Nanobody replacements against an FZ domain-containing protein

The target is an FZ domain-containing protein from Euacanthomorphacea: MCQGLSYNQTIVPNLLGHTSQREAVTRMSFFNSITQSVCSVDIRLFLCRVYAPECVAGQVRRPCRSFCENAKRACEGLMNSFGVSWPHELQCSSFSEDSCKSSNEPTKGENCSAWLHL

The starting nanobody, numbered sequentially along its chain like the target: DVQLVESGGGLVNPGGSLRLSCAASGRTFSKYAMGWFRQAPGKEREFVVAIQSGGFTFDAVSLEGRFTISRDNAKNTVYLQINSLRPEDTAVYYCASSSTRRIDLIDWRSQFGYWGQGTLVTVSS

Folding the sequences together gives this model.
């Protein structure tokens, strides 16, 4: 799912608190079926930045609000057709256009790692 | 053996609030999805809200956000907060847990394999 992104360094815990990349991949599999749909590009770009966020110089980078909004606009209707709402923890109001260039939670030292692309 | 036991049901007035609890045992539930379903008299069981491992939640589109799930992994307990109760919320509420650690959006309902016996919520009319 997260192959071919513009970054190759990530960090755990991710934005949902998963402490390993294997756990993040396992949880992200909830979306596997919609990542192969007409809305696949936008949801993939957003989810990867939540489950495997970019890490730069020991700092986690949150996705910009526009990433969330693009994914929600493209895919919310498809999720609703399966009977579920957009996840509460992924509400776009919780992301900022400004803060996506900075970390809200500094990490210790050299915690950035290459991601496994599982 | 996996067991799920609901509690907290009862009679409430319209507009009121109620909190249901689900005590879970028999495995480490923090690694599994937990959810709430309900069945009103004469109707099919319907989805209310679920929480995925890792903490994110999703709810039924029709319920307008009045239902909030939370979990306490240290107590192996899942909660349902129901606000702005209406007579149509009268139902038996069931706690459920996924059979596996993975749930797929396309067929997620079938992936809940463990169920409690239910607790009745009655909203007076």
């Amino acid at each position: 799912m997260c192959q071919g992104l513009s970054y190759n360094q990530t960090i755990v815990p991710n934005l949902l608190g998963h402490t390993s990349q294997r756990e993040a991949v396992t949880r992200m599999s909830f979306f596997n079926s919609i990542t192969q749909s007409v809305c696949s590009v936008d949801i993939r770009l957003f989810l990867c930045r939540v489950y495997a966020p970019e890490c730069v110089a020991g700092q986690v980078r949150r996705p910009c609000r526009s990433f969330c909004e693009n994914a929600k606009r493209a895919c919310e209707g498809l999720m609703n057709s399966f009977g579920v709402s957009w996840p509460h923890e992924l509400q776009c109001s919780s992301f900022s256009e400004d803060s996506c260039k900075s970390s809200n939670e500094p990490t210790k030292g050299e915690n950035c790692s290459a991601w496994l692309h599982l | 053996d996996v067991q799920l036991v609901e509690s907290g049901g009862g009679l409430v007035n319209p507009g009121g609030s109620l909190r249901l609890s689900c005590a879970a045992s028999g495995r480490t539930f923090s690694k599994y999805a937990m959810g709430w379903f309900r069945q009103a008299p004469g109707k099919e069981r319907e989805f209310v809200v679920a929480i995925q491992s890792g903490g994110f939640t999703f709810d039924a589109v029709s319920l307008e956000g009045r239902f909030t799930i939370s979990r306490d992994n240290a107590k192996n307990t899942v909660y349902l907060q129901i606000n702005s109760l209406r007579p149509e919320d009268t139902a038996v509420y069931y706690c459920a847990s996924s059979s596996t650690r993975r749930i797929d959006l396309i067929d997620w309902r079938s992936q809940f394999g463990y169920w409690g016996q239910g607790t009745l919520v009655t909203v007076s009319s």

All structures and binding outcomes here are computed predictions, and none is a measurement.

Round 1. With Leu105→Phe in CDR3, predicted affinity stays level with the baseline, the starting design. Leu105 hydrogen-bonds backbone to backbone with target Phe30 and sits against target Phe30, Ile34, Met79 and Phe82. The ring keeps all this and adds target Phe31, suggesting room for either hydrophobic shape. Leucine stays.

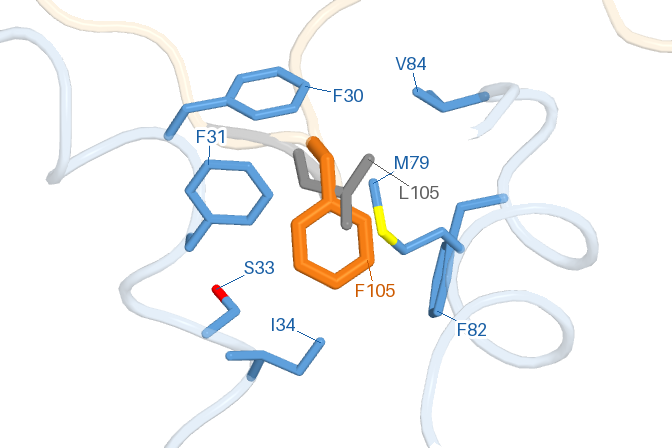
Leu105→Phe, with the old side chain gray, the new one orange, and target residues including Phe30, Phe31, Ile34, Met79 and Phe82 blue. In every panel, a dashed line is a polar contact in that particular model; the text goes by what most predictions agree on, which may be fewer bonds.

Round 2. Phe58→Ser in CDR2 seems to hurt predicted binding badly. Phe58 rests on target Phe30 and Val84, a nonpolar surface that small, polar serine is unlikely to cover. The variant finds no reliable placement on the target, so its contacts are unknown. Phe58 stays.

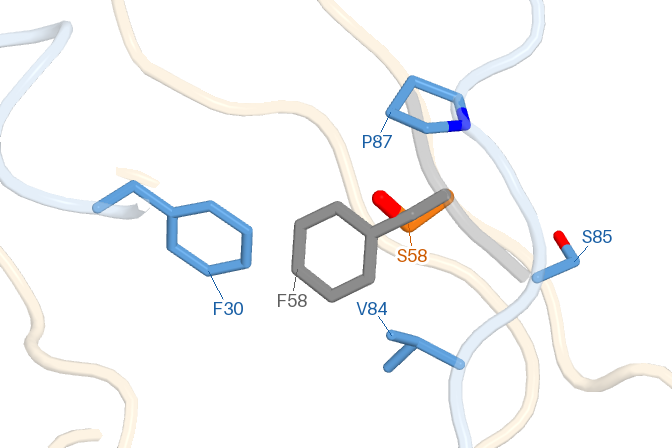
Phe58→Ser, overlaid on the earlier design's pose, near target Phe30 and Val84.

Round 3. Phe56→Leu in CDR2 renders the binder much more potent at binding in the model. Phenylalanine touches target Phe30, Phe31, Pro87 and Glu89. Leucine keeps Phe31 and Pro87 but trades the others for target Leu16 and Leu90, while binder Gln52 now meets target Phe30. The smaller, branched side chain probably fits this hydrophobic recess better than a flat ring. This variant becomes the baseline.

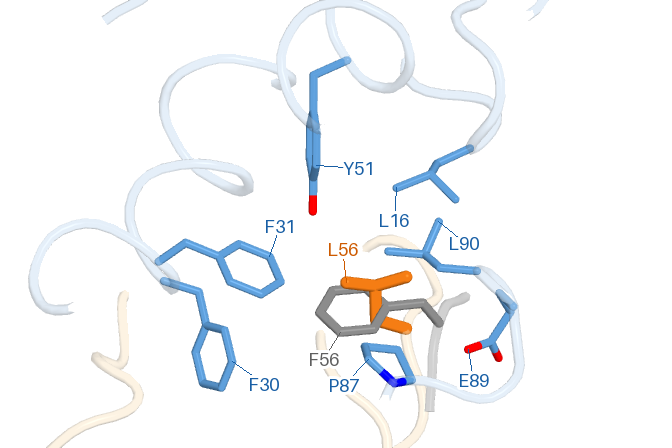
Phe56→Leu among target Leu16, Phe30, Phe31, Pro87, Glu89 and Leu90.

Round 4. The predicted affinity of the Lys31→Thr variant, changed in CDR1, stays close to the baseline. Both residues only graze target Arg27, so length and charge appear to count for little here. Lys31 is kept.

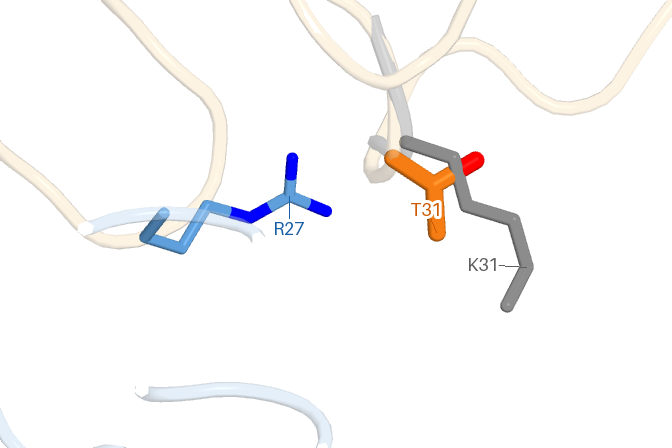
Lys31→Thr beside target Arg27.

Round 5. Leu56→Trp in CDR2 appears to damage modelled binding severely. Tryptophan gives up target Leu16 and Leu90, returns to the contacts phenylalanine made, and hydrogen-bonds to target Tyr51. Binder Gln52 loses target Phe30. Neither aromatic residue settles where leucine does, and the new bond apparently cannot compensate. Leu56 stays.

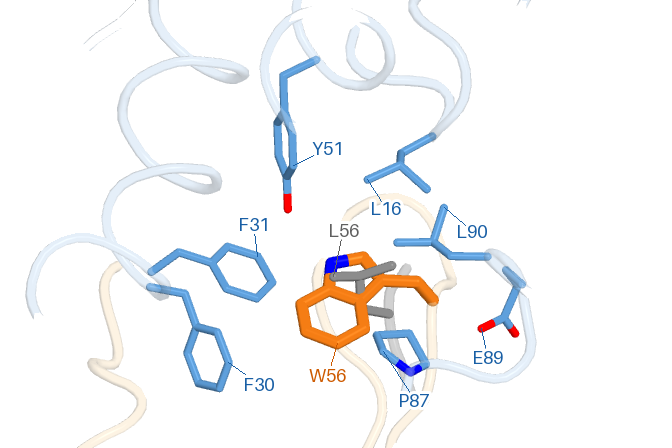
Leu56→Trp with target Leu16, Phe30, Phe31, Tyr51, Pro87, Glu89 and Leu90.

Round 6. Leu105→Ile in CDR3 leaves the binder neither more nor less potent in the prediction. Isoleucine keeps the backbone bond to target Phe30 and the packing against Phe30 and Phe82, exchanging target Ile34 for Met79 and Val84. One set of nonpolar contacts seems as useful as another. The baseline is unchanged.

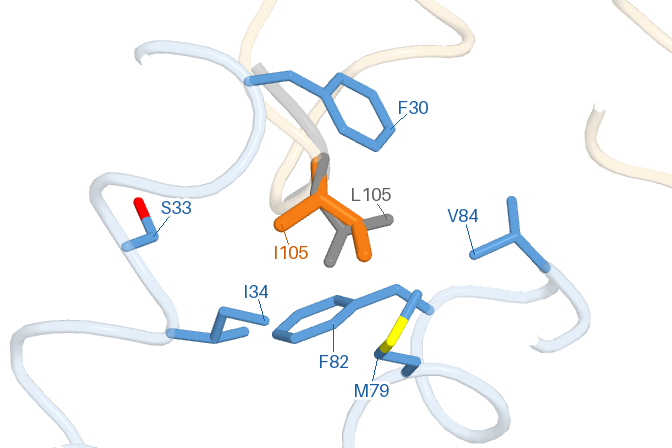
Leu105→Ile among target Phe30, Ile34, Met79, Phe82 and Val84.

Round 7. With Arg109→Tyr in CDR3, computed affinity sinks far below the baseline. Arginine hydrogen-bonds to the backbone of target Phe82, whereas tyrosine lies against target Arg27 in a shifted pose. Binder residues Leu105 and Trp108 gain target Phe31 and Phe30, respectively, but framework Val61 loses target Asn80 and Val84. The long arginine donor may help hold the binder's orientation, and it is retained.

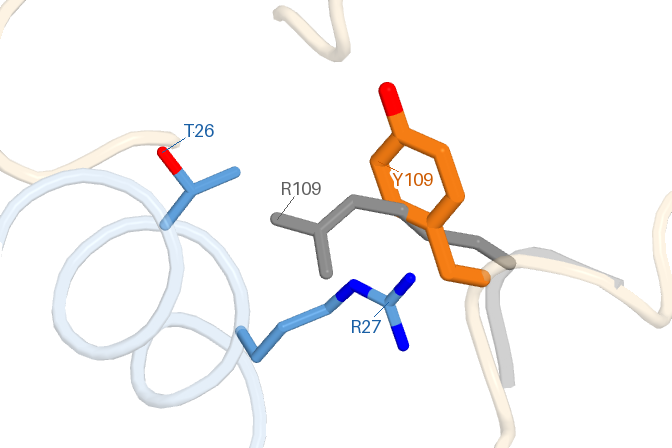
Arg109→Tyr near target Thr26 and Arg27, with the old binder overlaid on the new pose.

Round 8. Phe58→Ser in CDR2, now on the Leu56 baseline, seems to hurt predicted binding. This time a pose is available: serine hydrogen-bonds to the backbone of target Ser85 but leaves target Phe30 and Val84, and binder Val61 also loses that valine. The polar bond looks like a poor substitute for burying a ring. Phe58 remains.

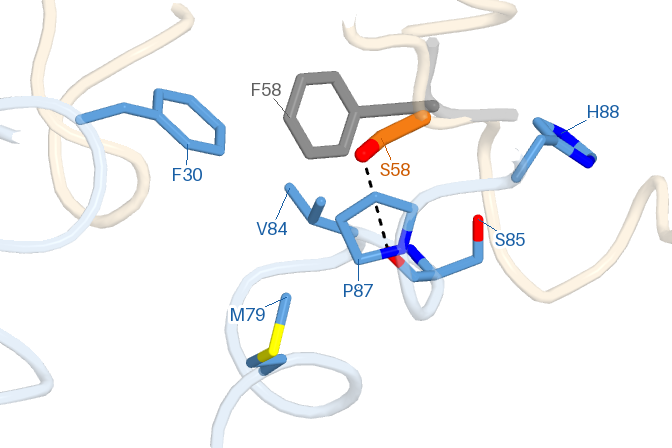
Phe58→Ser near target Phe30, Val84 and Ser85.

Round 9. Arg102→Gln in CDR3 leaves expected binding potency about the same. Glutamine keeps arginine's contact with target Thr26 and adds packing and hydrogen bonds to target Arg27, including its backbone. These additions bring no clear benefit, perhaps because water serves the same polar groups equally well. Arg102 is kept.

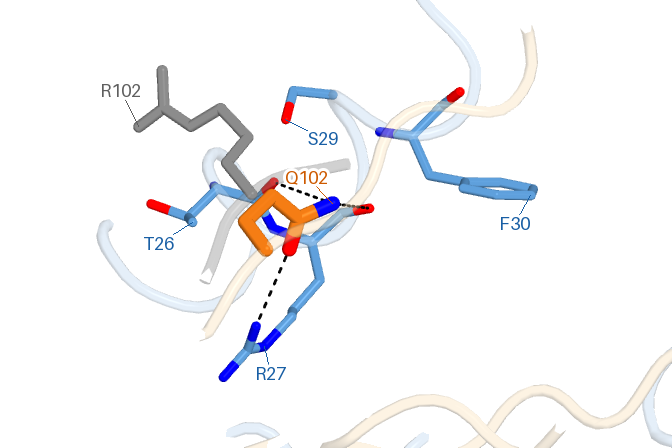
Arg102→Gln beside target Thr26 and Arg27.

Round 10. The Leu105→Arg variant, changed in CDR3, is predicted to fall far below the baseline in affinity. Leucine lies against target Phe30, Ile34 and Phe82, while the arginine variant cannot be placed with confidence. Burying a charge in that nonpolar patch is the likely problem. The replacement is dropped.

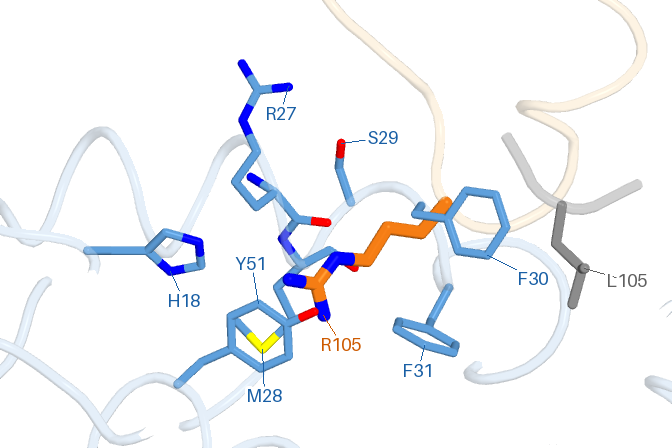
Leu105→Arg, overlaid on the earlier design's pose, near target Arg27, Phe30, Phe31 and Tyr51.

Round 11. Thr57→Pro in CDR2 looks very harmful to computed binding. Threonine pairs its backbone with that of target His88 and hydrogen-bonds to target Glu89 through both backbone and side chain. Proline, with neither an amide hydrogen nor a hydroxyl, merely touches Glu89. Binder Leu56 also loses target Leu16, and binder Ser53 and Arg101 lose contacts with target Arg27, so the disturbance seems to spread. Thr57 stays.

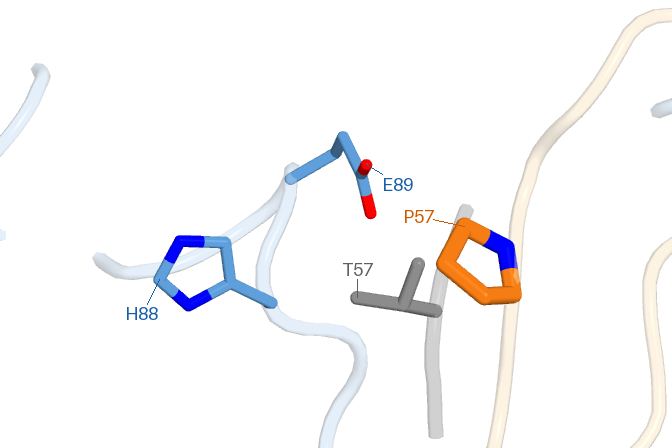
Thr57→Pro beside target His88 and Glu89.

Round 12. Arg101→Trp in CDR3 makes the binder no more or less potent in the model. Both residues hydrogen-bond to target Arg27 through their backbone, which may explain why the side chain matters little. Elsewhere, binder Asp59 gains a bond to target His88, and binder Ser53 stops packing against target Arg27. The baseline holds.

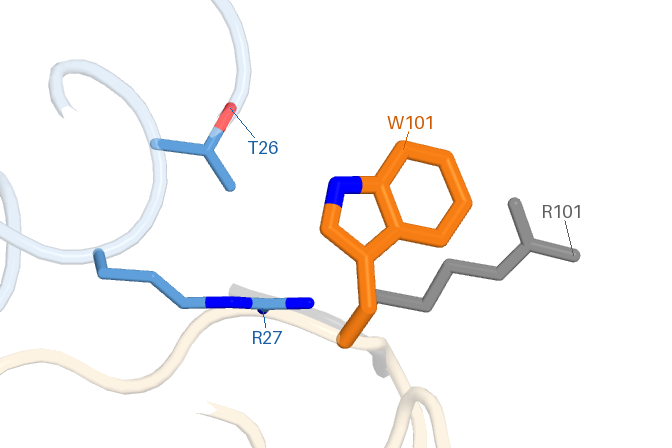
Arg101→Trp near target Thr26 and Arg27.

Round 13. With Leu56→Arg in CDR2, modelled affinity drops well below the baseline, by a large margin. No dependable pose emerges to replace leucine's fit among target Leu16, Phe31, Pro87 and Leu90. A long, charged side chain probably suits this recess poorly, even with acidic target Glu89 nearby. Leu56 remains.

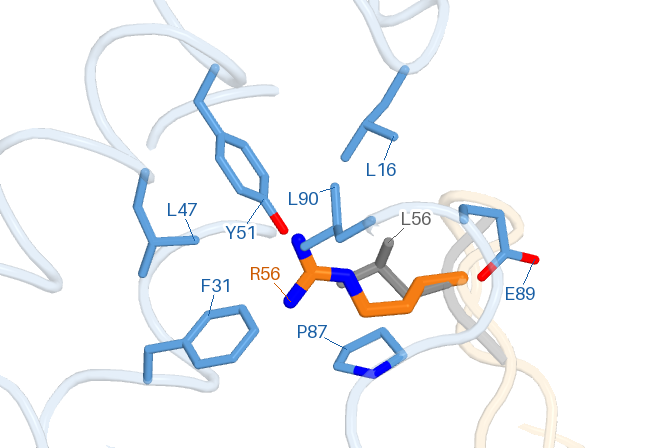
Leu56→Arg, overlaid on the earlier design's pose, near target Leu16, Phe31, Pro87, Glu89 and Leu90.

Round 14. Leu105→Ser in CDR3 seems to weaken predicted binding. Serine still touches target Phe30, keeps the backbone pairing and adds a side-chain bond to that backbone, but it cannot reach target Ile34 or Phe82. Since phenylalanine and isoleucine are tolerated, the missing feature is probably hydrophobic bulk. Leucine is retained.

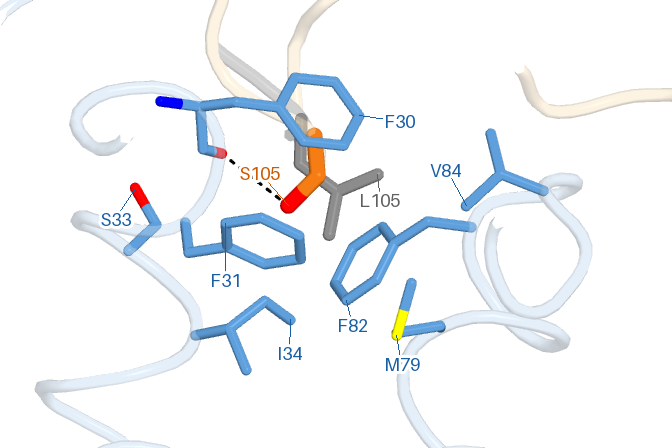
Leu105→Ser near target Phe30, Ile34 and Phe82.

Round 15. Arg101→Tyr in CDR3 leaves computed binding potency essentially unchanged. The backbone bond to target Arg27 persists, as it does with tryptophan, and binder Ser53 gains a backbone bond to the same residue. Position 101 again appears indifferent to its side chain. Arg101 stays.

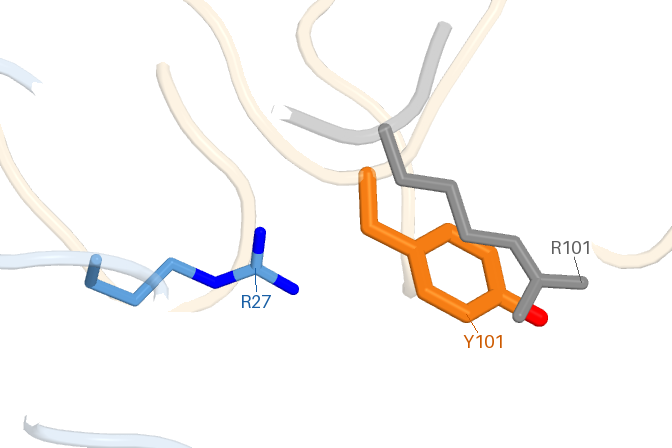
Arg101→Tyr beside target Arg27.

Round 16. With Trp108→Phe in CDR3, predicted affinity rises above the baseline. Both rings rest on target Val84, so their own contacts do not explain the gain. Framework Val61, however, leaves that valine for target Gly83, packing against it and forming a backbone-to-backbone hydrogen bond. The smaller ring may allow this closer approach. The variant becomes the baseline.

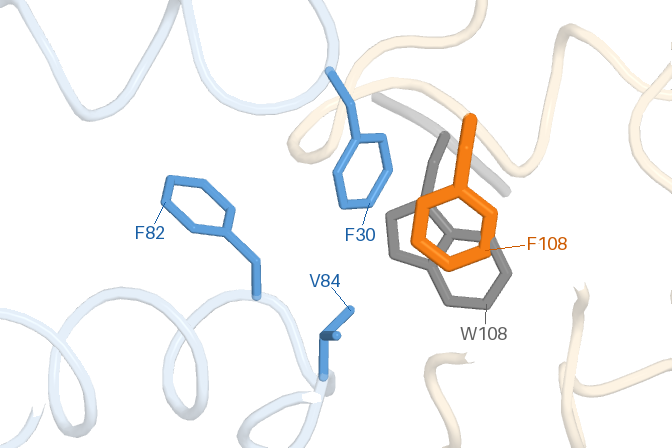
Trp108→Phe near target Phe30, Phe82 and Val84.

The best design overall carries Phe56→Leu and Trp108→Phe and is predicted to bind far better than the start, with moderate confidence in its modelled interface.

Its sequence is: DVQLVESGGGLVNPGGSLRLSCAASGRTFSKYAMGWFRQAPGKEREFVVAIQSGGLTFDAVSLEGRFTISRDNAKNTVYLQINSLRPEDTAVYYCASSSTRRIDLIDFRSQFGYWGQGTLVTVSS

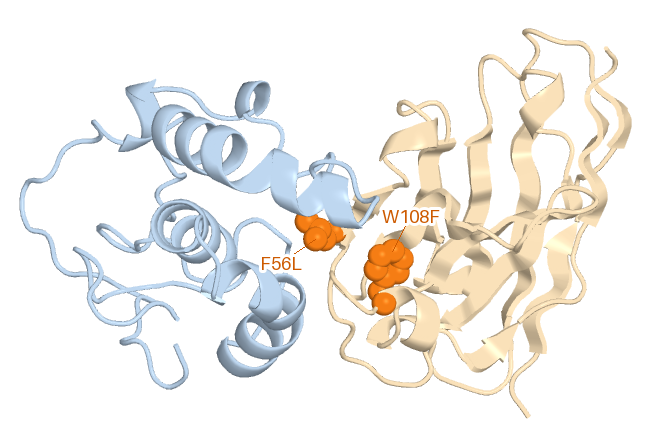
The whole final complex, with the target pale blue, the binder pale orange and the side chains that differ from the start as orange spheres.

For this target, the predictions favor well-fitted hydrophobic side chains supported by hydrogen bonds to the target's backbone. Binder position 56 prefers leucine, near target Phe31, Pro87 and Leu90, over aromatic rings or arginine. Position 58 favors keeping its phenylalanine on target Phe30 and Val84. Position 105 accepts leucine, isoleucine or phenylalanine against target Phe30 and Phe82, and position 108 does better with phenylalanine than tryptophan over target Val84.

Among the binder's polar residues, the predictions favor keeping Thr57 for target Glu89 and Arg109 for the backbone of target Phe82. Binder Asp59 also bonds to target Ser85, though it is never varied. Positions 31, 101 and 102 tolerate the replacements tried without a clear gain. The changes to avoid are proline at 57, tyrosine at 109, charge at 56 or 105, and serine at 58 or 105, where an added hydrogen bond does not appear to repay lost hydrophobic packing.